# Side-chain replacements in a minibinder against a bacterial DUF5615 protein

The starting design was an 82-residue minibinder, modelled with one helix and one strand lying against a bacterial DUF5615 domain-containing protein.

Target sequence: MKIKLDENLPVSLAVALRQLGHDTDTVADENLCGCPDDAVWQGAQGEGRFLVTQDLDFSDARRFTPGTHAGILLLRLKEPGMTALEGHVLRLFRNEPVETWSGRLVIATDLKLRLR

Starting binder sequence: SGPVTIKLKPQNQEQSRVLFEFLMYLNKDLGMDVEVEYIPVKSKKEVRRRFREFAEKYIKSERARKIVEEYERRMVELWKDN

The two are predicted to dock like this:
């Protein structure tokens, strides 16, 4: 699937997702770090990319209505260090049917998966 | 107020697909804000109990209950007892 990794996600995660066969871009690679959320969002939508982010601003289902976008994974880990973020995202991509998440707002915590 | 929760940790990707399809049904067709909490479950009997308790608590229409029962049957069939 086509993925956009928001800033503050580990670069090694992009490498690992590419090794799993996903077309993965990062905000850092496109020199979009520090850009407003709208710029990150518009970049992801313009390329039809599933967005992986930690930014709670993407949790608003009224603004990011299901079926109107390429999908969002919002990560809300209790202790979001780089190793934990990478491990959790890779576990999700390995064990969950992520190709079915297109157009959906999926919220993942340490032990929960929520669909809005 | 909070999301509607089913407590079940799928053991493999096939079970994860059925579970996510179930969450999509609840969200899209029934308008529910839904989540799964990953709790390991060791037996088909316990899977069945969790689906039945969920349906009794949250699913009001007989039509929707029959659909939830089908998801229960699919998940139980796939479950690998410990």
């Amino acid at each position: 699937m086509k993925i956009k990794l928001d800033e503050n996600l580990p670069v090694s995660l992009a490498v690992a997702l590419r090794q799993l066969g996903h077309d993965t871009d990062t905000v850092a690679d496109e020199n979009l770090c520090g850009c407003p959320d709208d710029a990150v969002w518009q970049g992801a939508q313009g390329e039809g990319r599933f967005l992986v982010t930690q930014d709670l601003d993407f949790s608003d289902a009224r603004r990011f209505t299901p079926g109107t976008h390429a999908g969002i994974l919002l990560l809300r880990l209790k202790e979001p260090g780089m190793t934990a973020l990478e491990g959790h995202v890779l576990r999700l991509f390995r064990n969950e049917p992520v190709e079915t998440w297109s157009g959906r707002l999926v919220i993942a915590t340490d032990l929960k998966l929520r669909l809005r | 107020s909070g999301p509607v929760t089913i407590k079940l940790k799928p053991q493999n990707q096939e079970q994860s697909r059925v579970l996510f399809e179930f969450l999509m049904y609840l969200n899209k067709d029934l308008g529910m804000d839904v989540e799964v909490e990953y709790i390991p479950v060791k037996s088909k009997k316990e899977v069945r109990r969790r689906f039945r308790e969920f349906a009794e608590k949250y699913i009001k229409s007989e039509r929707a209950r029959k659909i939830v029962e089908e998801y229960e049957r699919r998940m139980v069939e796939l479950w690998k007892d410990n």

All structures here were predicted, and every effect on binding was judged by computation rather than measured. Residues numbered above 90 belong to the target, and all others named belong to the binder.

The binder's second strand paired with a target strand, with backbone hydrogen bonds joining Val34 to Leu115, Val36 to Leu113 and, just past the strand's end, Tyr38 to Leu111. From the first helix, Phe20 rested on a hydrophobic patch formed by target Pro97, Trp101 and Leu115. Salt bridges linked Arg17 to Glu99, Asp33 to Arg114 and Glu35 to Lys112.

Each mutant was built on and compared with the incumbent, the best design up to that point.

## Tryptophan in place of Asp33

With tryptophan in place of Asp33, the modelled interaction got weaker. In the loop before the pairing strand, aspartate had formed a salt bridge with target Arg114, whereas tryptophan leaned on Arg116. Ring packing apparently did not make up for losing a negative charge beside these arginines.

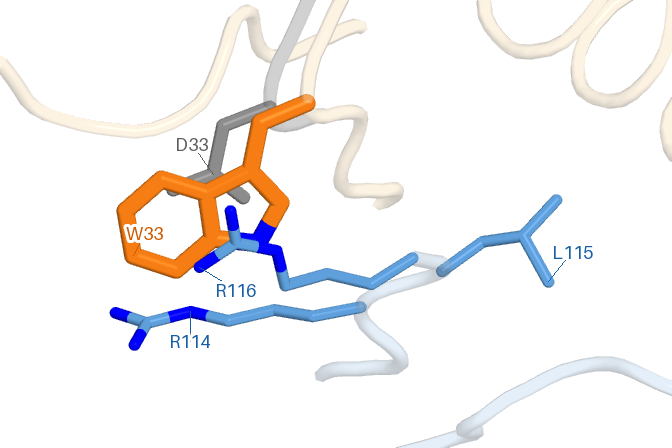
Tryptophan (orange) in place of Asp33 (gray), with target Arg114, Leu115 and Arg116 in blue. Only one of the repeated predictions is pictured each time, with dashes for its possible hydrogen bonds; the discussion ignores those that don't recur across predictions.

## Leucine in place of Asn27, glutamate in place of Val34

Leucine at 27 and glutamate at 34 made a far poorer predicted binder. Both original residues had touched target Leu115, but the mutant could not be placed reliably. A charge beside that leucine may have been costly, though neither replacement was tested alone.

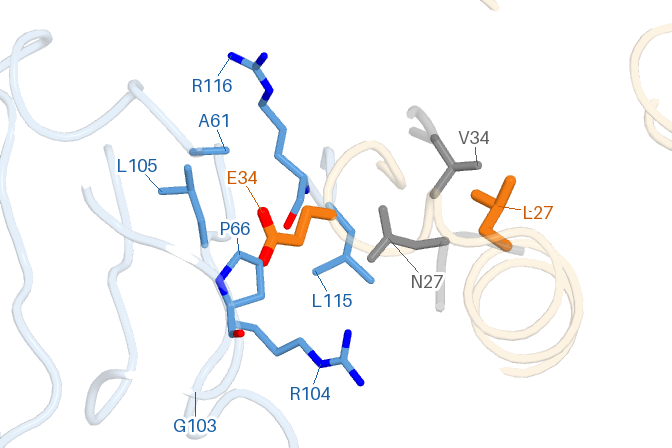
Leucine at 27 and glutamate at 34, overlaid on the earlier pose near target Arg104, Leu115 and Arg116.

## Methionine in place of Phe20, valine in place of Glu37, glutamate in place of Lys45

Methionine at 20, valine at 37 and glutamate at 45 strengthened the modelled interaction, and this mutant became the incumbent. Met20 kept the contacts with target Pro97 and Trp101, and neighbouring Met24 now reached Trp101 too, perhaps because a flexible chain left more room than a ring. Val37 lay against target Lys112 as glutamate had, although Glu35 lost its salt bridge there. Position 45, on the second helix, made no lasting contact before or after. The credit belongs to the set as a whole.

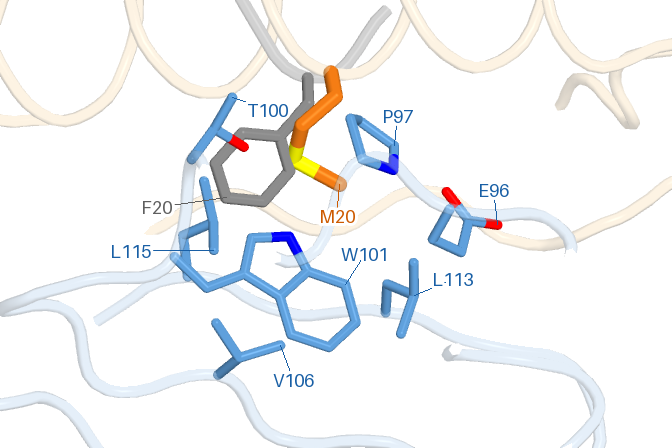
Methionine in place of Phe20, with target Pro97, Trp101 and Leu115.

## Tyrosine in place of Ser16, isoleucine in place of Val36

Tyrosine at 16 with isoleucine at 36 was expected to hurt badly. Ser16 had hydrogen-bonded to target Glu96 and the Asn95 backbone, while tyrosine merely rested against Glu96. Ile36 preserved the strand pairing but lost its packing with target Leu113, and the Arg17 salt bridge also disappeared. Either larger side chain may have crowded a close fit.

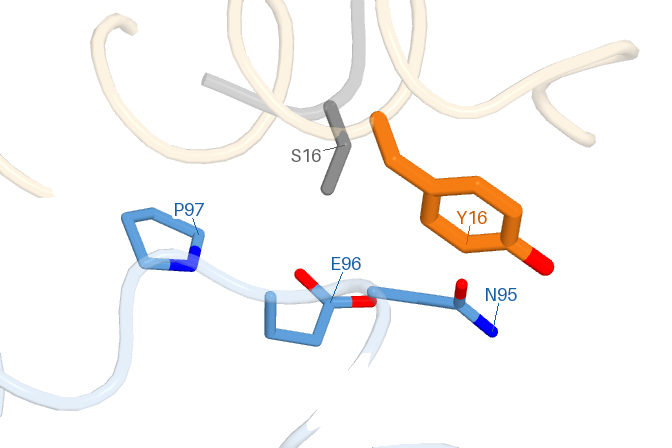
Tyrosine in place of Ser16, with target Asn95, Glu96 and Pro97.

## Tyrosine in place of Met20, aspartate in place of Val37

The modelled interaction became much weaker with tyrosine at 20 and aspartate at 37. Met20 had covered target Pro97 and Trp101, and Val37 had touched Lys112. No dependable pose emerged for the mutant, so a clash or a buried tyrosine hydroxyl is only a guess.

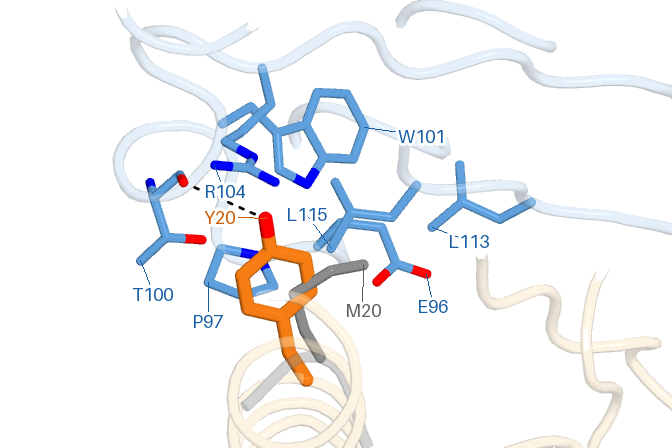
Tyrosine in place of Met20, with target Pro97, Thr100 and Trp101.

## Phenylalanine in place of Asp33, arginine in place of Val34, aspartate in place of Val37

Combining phenylalanine at 33, arginine at 34 and aspartate at 37 gave a much poorer predicted binder. Phe33 spread over target Ile107 and Arg114 through Arg116, but gave up salt bridges to both arginines. Arg34 kept its backbone bond while bringing positive charge near target Arg104, a likely repulsion. Asp37 still touched Lys112, and both Met20 and Met24 came away from Trp101.

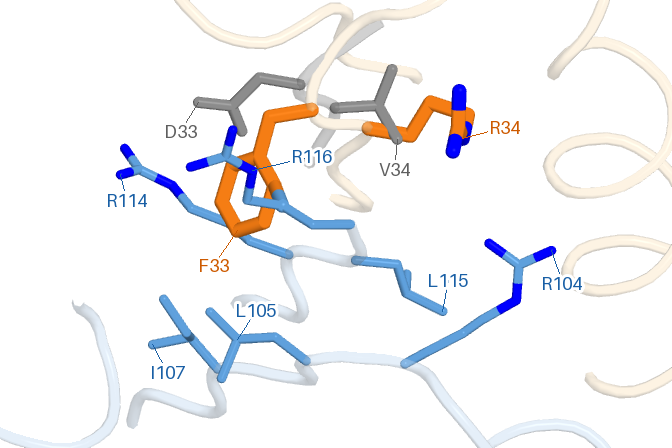
Phenylalanine at 33 and arginine at 34, with target Arg104, Ile107, Arg114 and Arg116.

## Valine in place of Met20, proline in place of Val34, isoleucine in place of Glu35

Valine at 20, proline at 34 and isoleucine at 35 greatly weakened the modelled interaction. The shorter Val20 reached target Pro97 but not Trp101. Proline, which has no backbone amide hydrogen, lost the strand bond to target Leu115. These losses plausibly outweighed the contact that Ile35 added with Lys112.

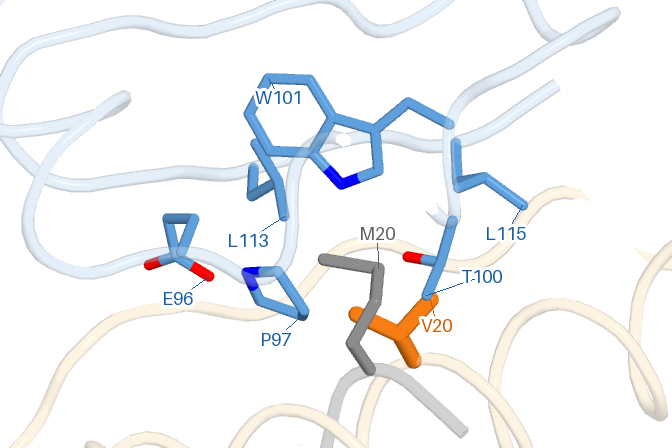
Valine in place of Met20, with target Pro97, Trp101 and Leu115.

## Glutamine in place of Asp33

On its own, glutamine in place of Asp33 was expected to hurt. The neutral amide only grazed target Leu115 and Arg116, where aspartate had bridged to Arg114 and Arg116. Together with the aromatic replacements, this suggested that the charge itself mattered here.

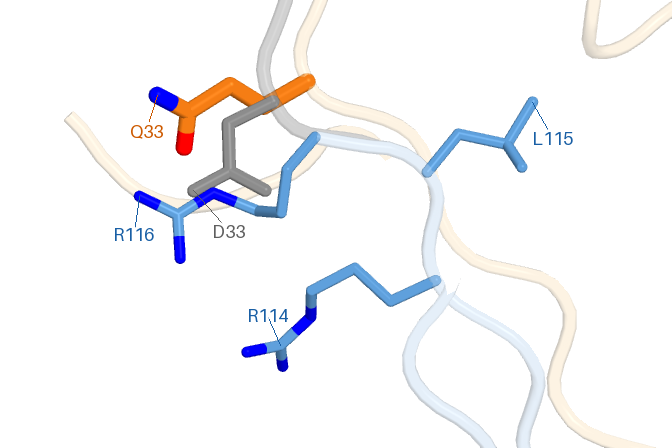
Glutamine in place of Asp33, with target Arg114, Leu115 and Arg116.

## Tyrosine in place of Gln13

Tyrosine in place of Gln13 made a better predicted binder and was carried forward. This first-helix position traded a hydrogen bond to the target Arg94 backbone for packing across Asn95, Glu96 and Pro97. Aromatic rings sit well against proline and flat peptide groups, which may explain the gain.

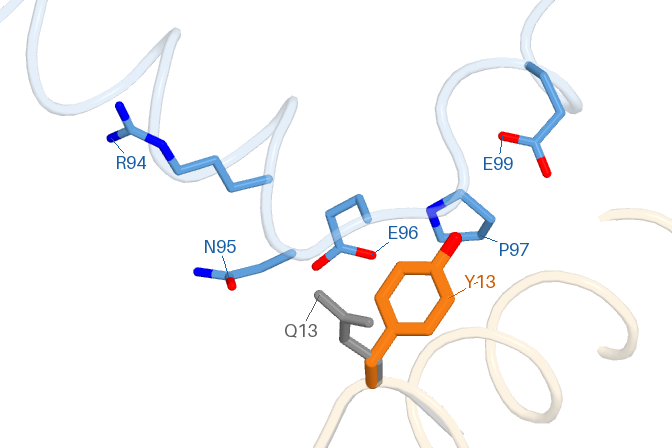
Tyrosine in place of Gln13, with target Arg94, Asn95, Glu96 and Pro97.

## Asparagine in place of both Tyr13 and Ser16

Asparagines at 13 and 16 left the modelled interaction weaker. Asn13 scarcely reached target Asn95, and Asn16 bonded to Glu96 instead of the Asn95 backbone. Met20 also lost Trp101. Removing the ring probably contributed, though the two effects could not be separated.

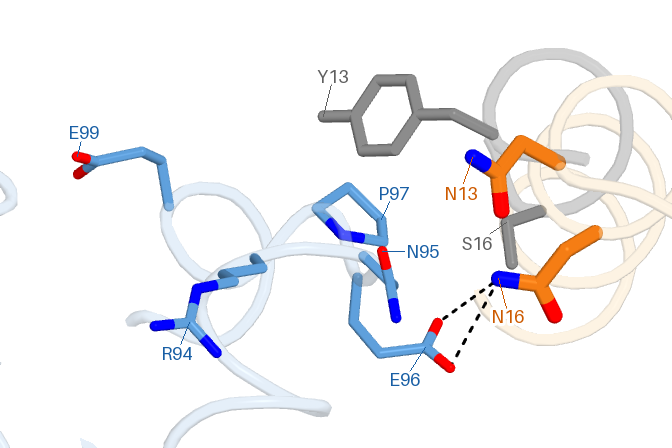
Asparagines at 13 and 16, with target Asn95, Glu96 and Pro97.

## Glutamine in place of Tyr13, phenylalanine in place of Met20, glutamate in place of Val37

Restoring glutamine at 13, phenylalanine at 20 and glutamate at 37 produced a far poorer predicted binder. Gln13 hardly met the target, Phe20 touched Trp101 but not Pro97, and Met24 lost Trp101, while Glu37 stayed against Lys112. Only Glu45 distinguished this mutant from the start, so that replacement alone could not account for the progress.

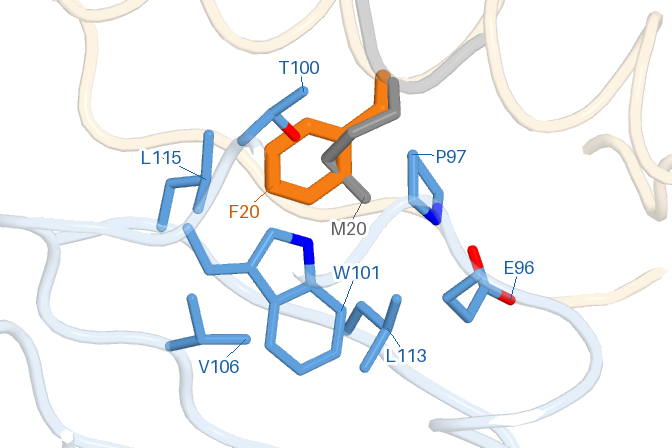
Phenylalanine in place of Met20, with target Thr100, Trp101 and Leu115.

## Proline in place of Val4

Proline in place of Val4 weakened the modelled interaction. Neither side chain at this loop position held a steady contact with the target. Elsewhere, Tyr13 lost Asn95 and Asn27 lost Leu115, while Glu35 regained Lys112. These scattered shifts offered no clear explanation.

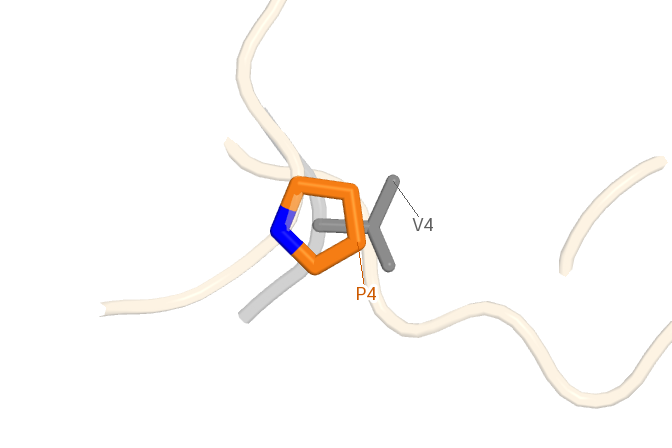
Proline in place of Val4, with no target residue near enough to draw.

## Phenylalanine in place of both Pro3 and Met20

Phenylalanines at 3 and 20 were expected to hurt. Phe3 added target Arg116 to proline's contact with Arg114, and Phe20 added Leu113 to Pro97 and Trp101. However, Asp33 lost its salt bridge to Arg114, and Asn27 its bonds to the target backbone. The extra bulk may have displaced useful contacts.

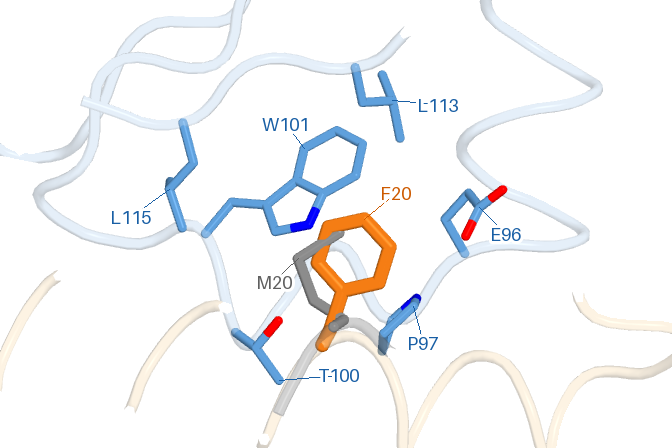
Phenylalanine in place of Met20, with target Pro97, Trp101 and Leu113.

## Glutamate in place of Met20, aspartate in place of Glu35

With glutamate at 20 and aspartate at 35, the modelled interaction got far weaker. Met20 had lain on target Pro97 and Trp101, and Glu35 on Arg114, but the mutant's placement was too uncertain to read. The cost of burying a carboxylate in the hydrophobic patch is a plausible cause.

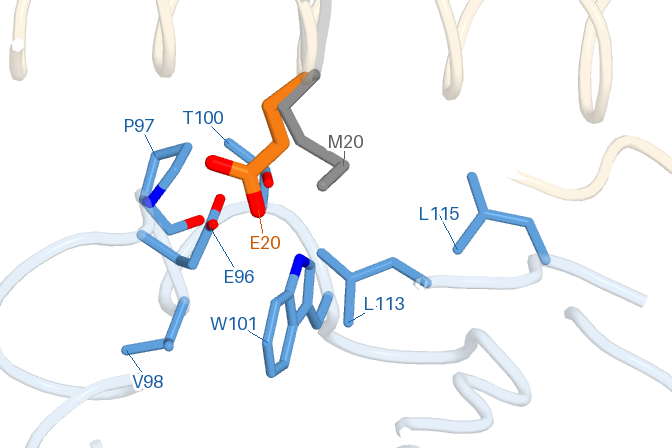
Glutamate in place of Met20, overlaid on the earlier pose near target Pro97, Trp101 and Leu115.

## Serine in place of Met24

Serine in place of Met24 yielded a poorer predicted binder. Methionine had stretched from the first helix across target Thr100, Trp101, Arg104 and Leu115. Serine offered a hydrogen bond to Arg104, seemingly too little to replace that broad packing.

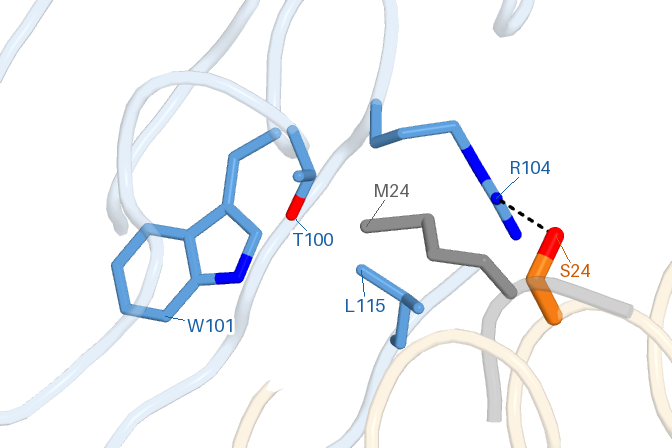
Serine in place of Met24, with target Thr100, Trp101, Arg104 and Leu115.

## Proline in place of Val4, valine in place of Asn27

Proline at 4 together with valine at 27 was expected to help, and both were kept. Pro4 still made no steady target contact. Asn27 had hydrogen-bonded to target Arg104 and the backbone of Leu115 and Arg116. Valine instead nestled against Leu115 and Arg116, and Met20 and Leu23 also closed onto Leu115. Since proline alone had been unfavorable in the same incumbent, valine was the likely source of the gain, perhaps by completing a hydrophobic cluster.

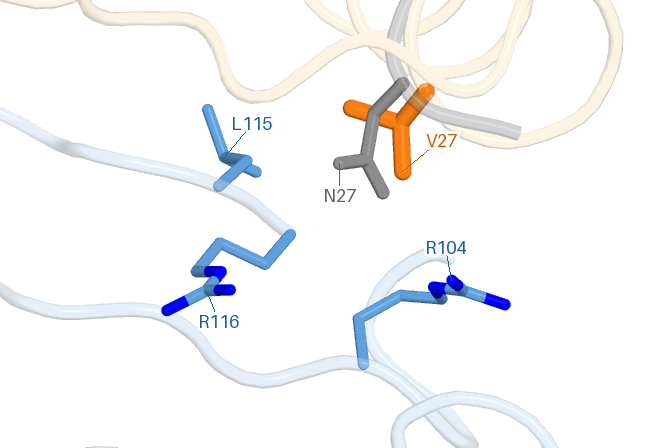
Valine in place of Asn27, with target Arg104, Leu115 and Arg116.

## The resulting design and the target's preferences

This last mutant was the best overall and a far better predicted binder than the start, with a confidently modelled interface. It carried Pro4, Tyr13, Met20, Val27, Val37 and Glu45.

Final binder sequence: SGPPTIKLKPQNYEQSRVLMEFLMYLVKDLGMDVEVVYIPVKSKEEVRRRFREFAEKYIKSERARKIVEEYERRMVELWKDN

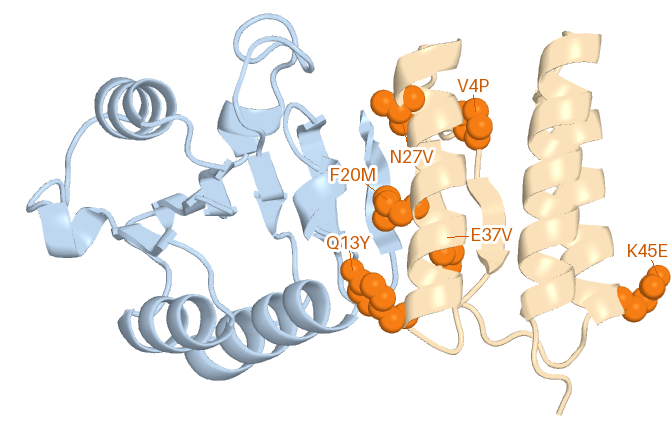
The final complex, with the target pale blue, the binder pale orange and the side chains that differ from the start as orange spheres.

The predictions favored a binder that paired its backbone with the target strand through Val34, Val36 and Tyr38, and covered the neighbouring surface with a largely nonpolar helix face. That meant an aromatic ring at 13 over target Asn95 to Pro97, flexible methionines at 20 and 24 around Trp101, and a compact hydrophobic residue at 27 against Leu115. At the edges they favored a negative charge at 33 beside target Arg114 and Arg116, and the best design retained a small hydrogen-bonding serine at 16 and the salt bridge from Arg17 to Glu99.

Single replacements argued against neutralizing position 33 or shrinking 24 to serine. With less certainty, because they came in combinations, the predictions also disfavored charge or proline at 34, extra bulk at 16 or 36, and aromatic, short or charged side chains at 20.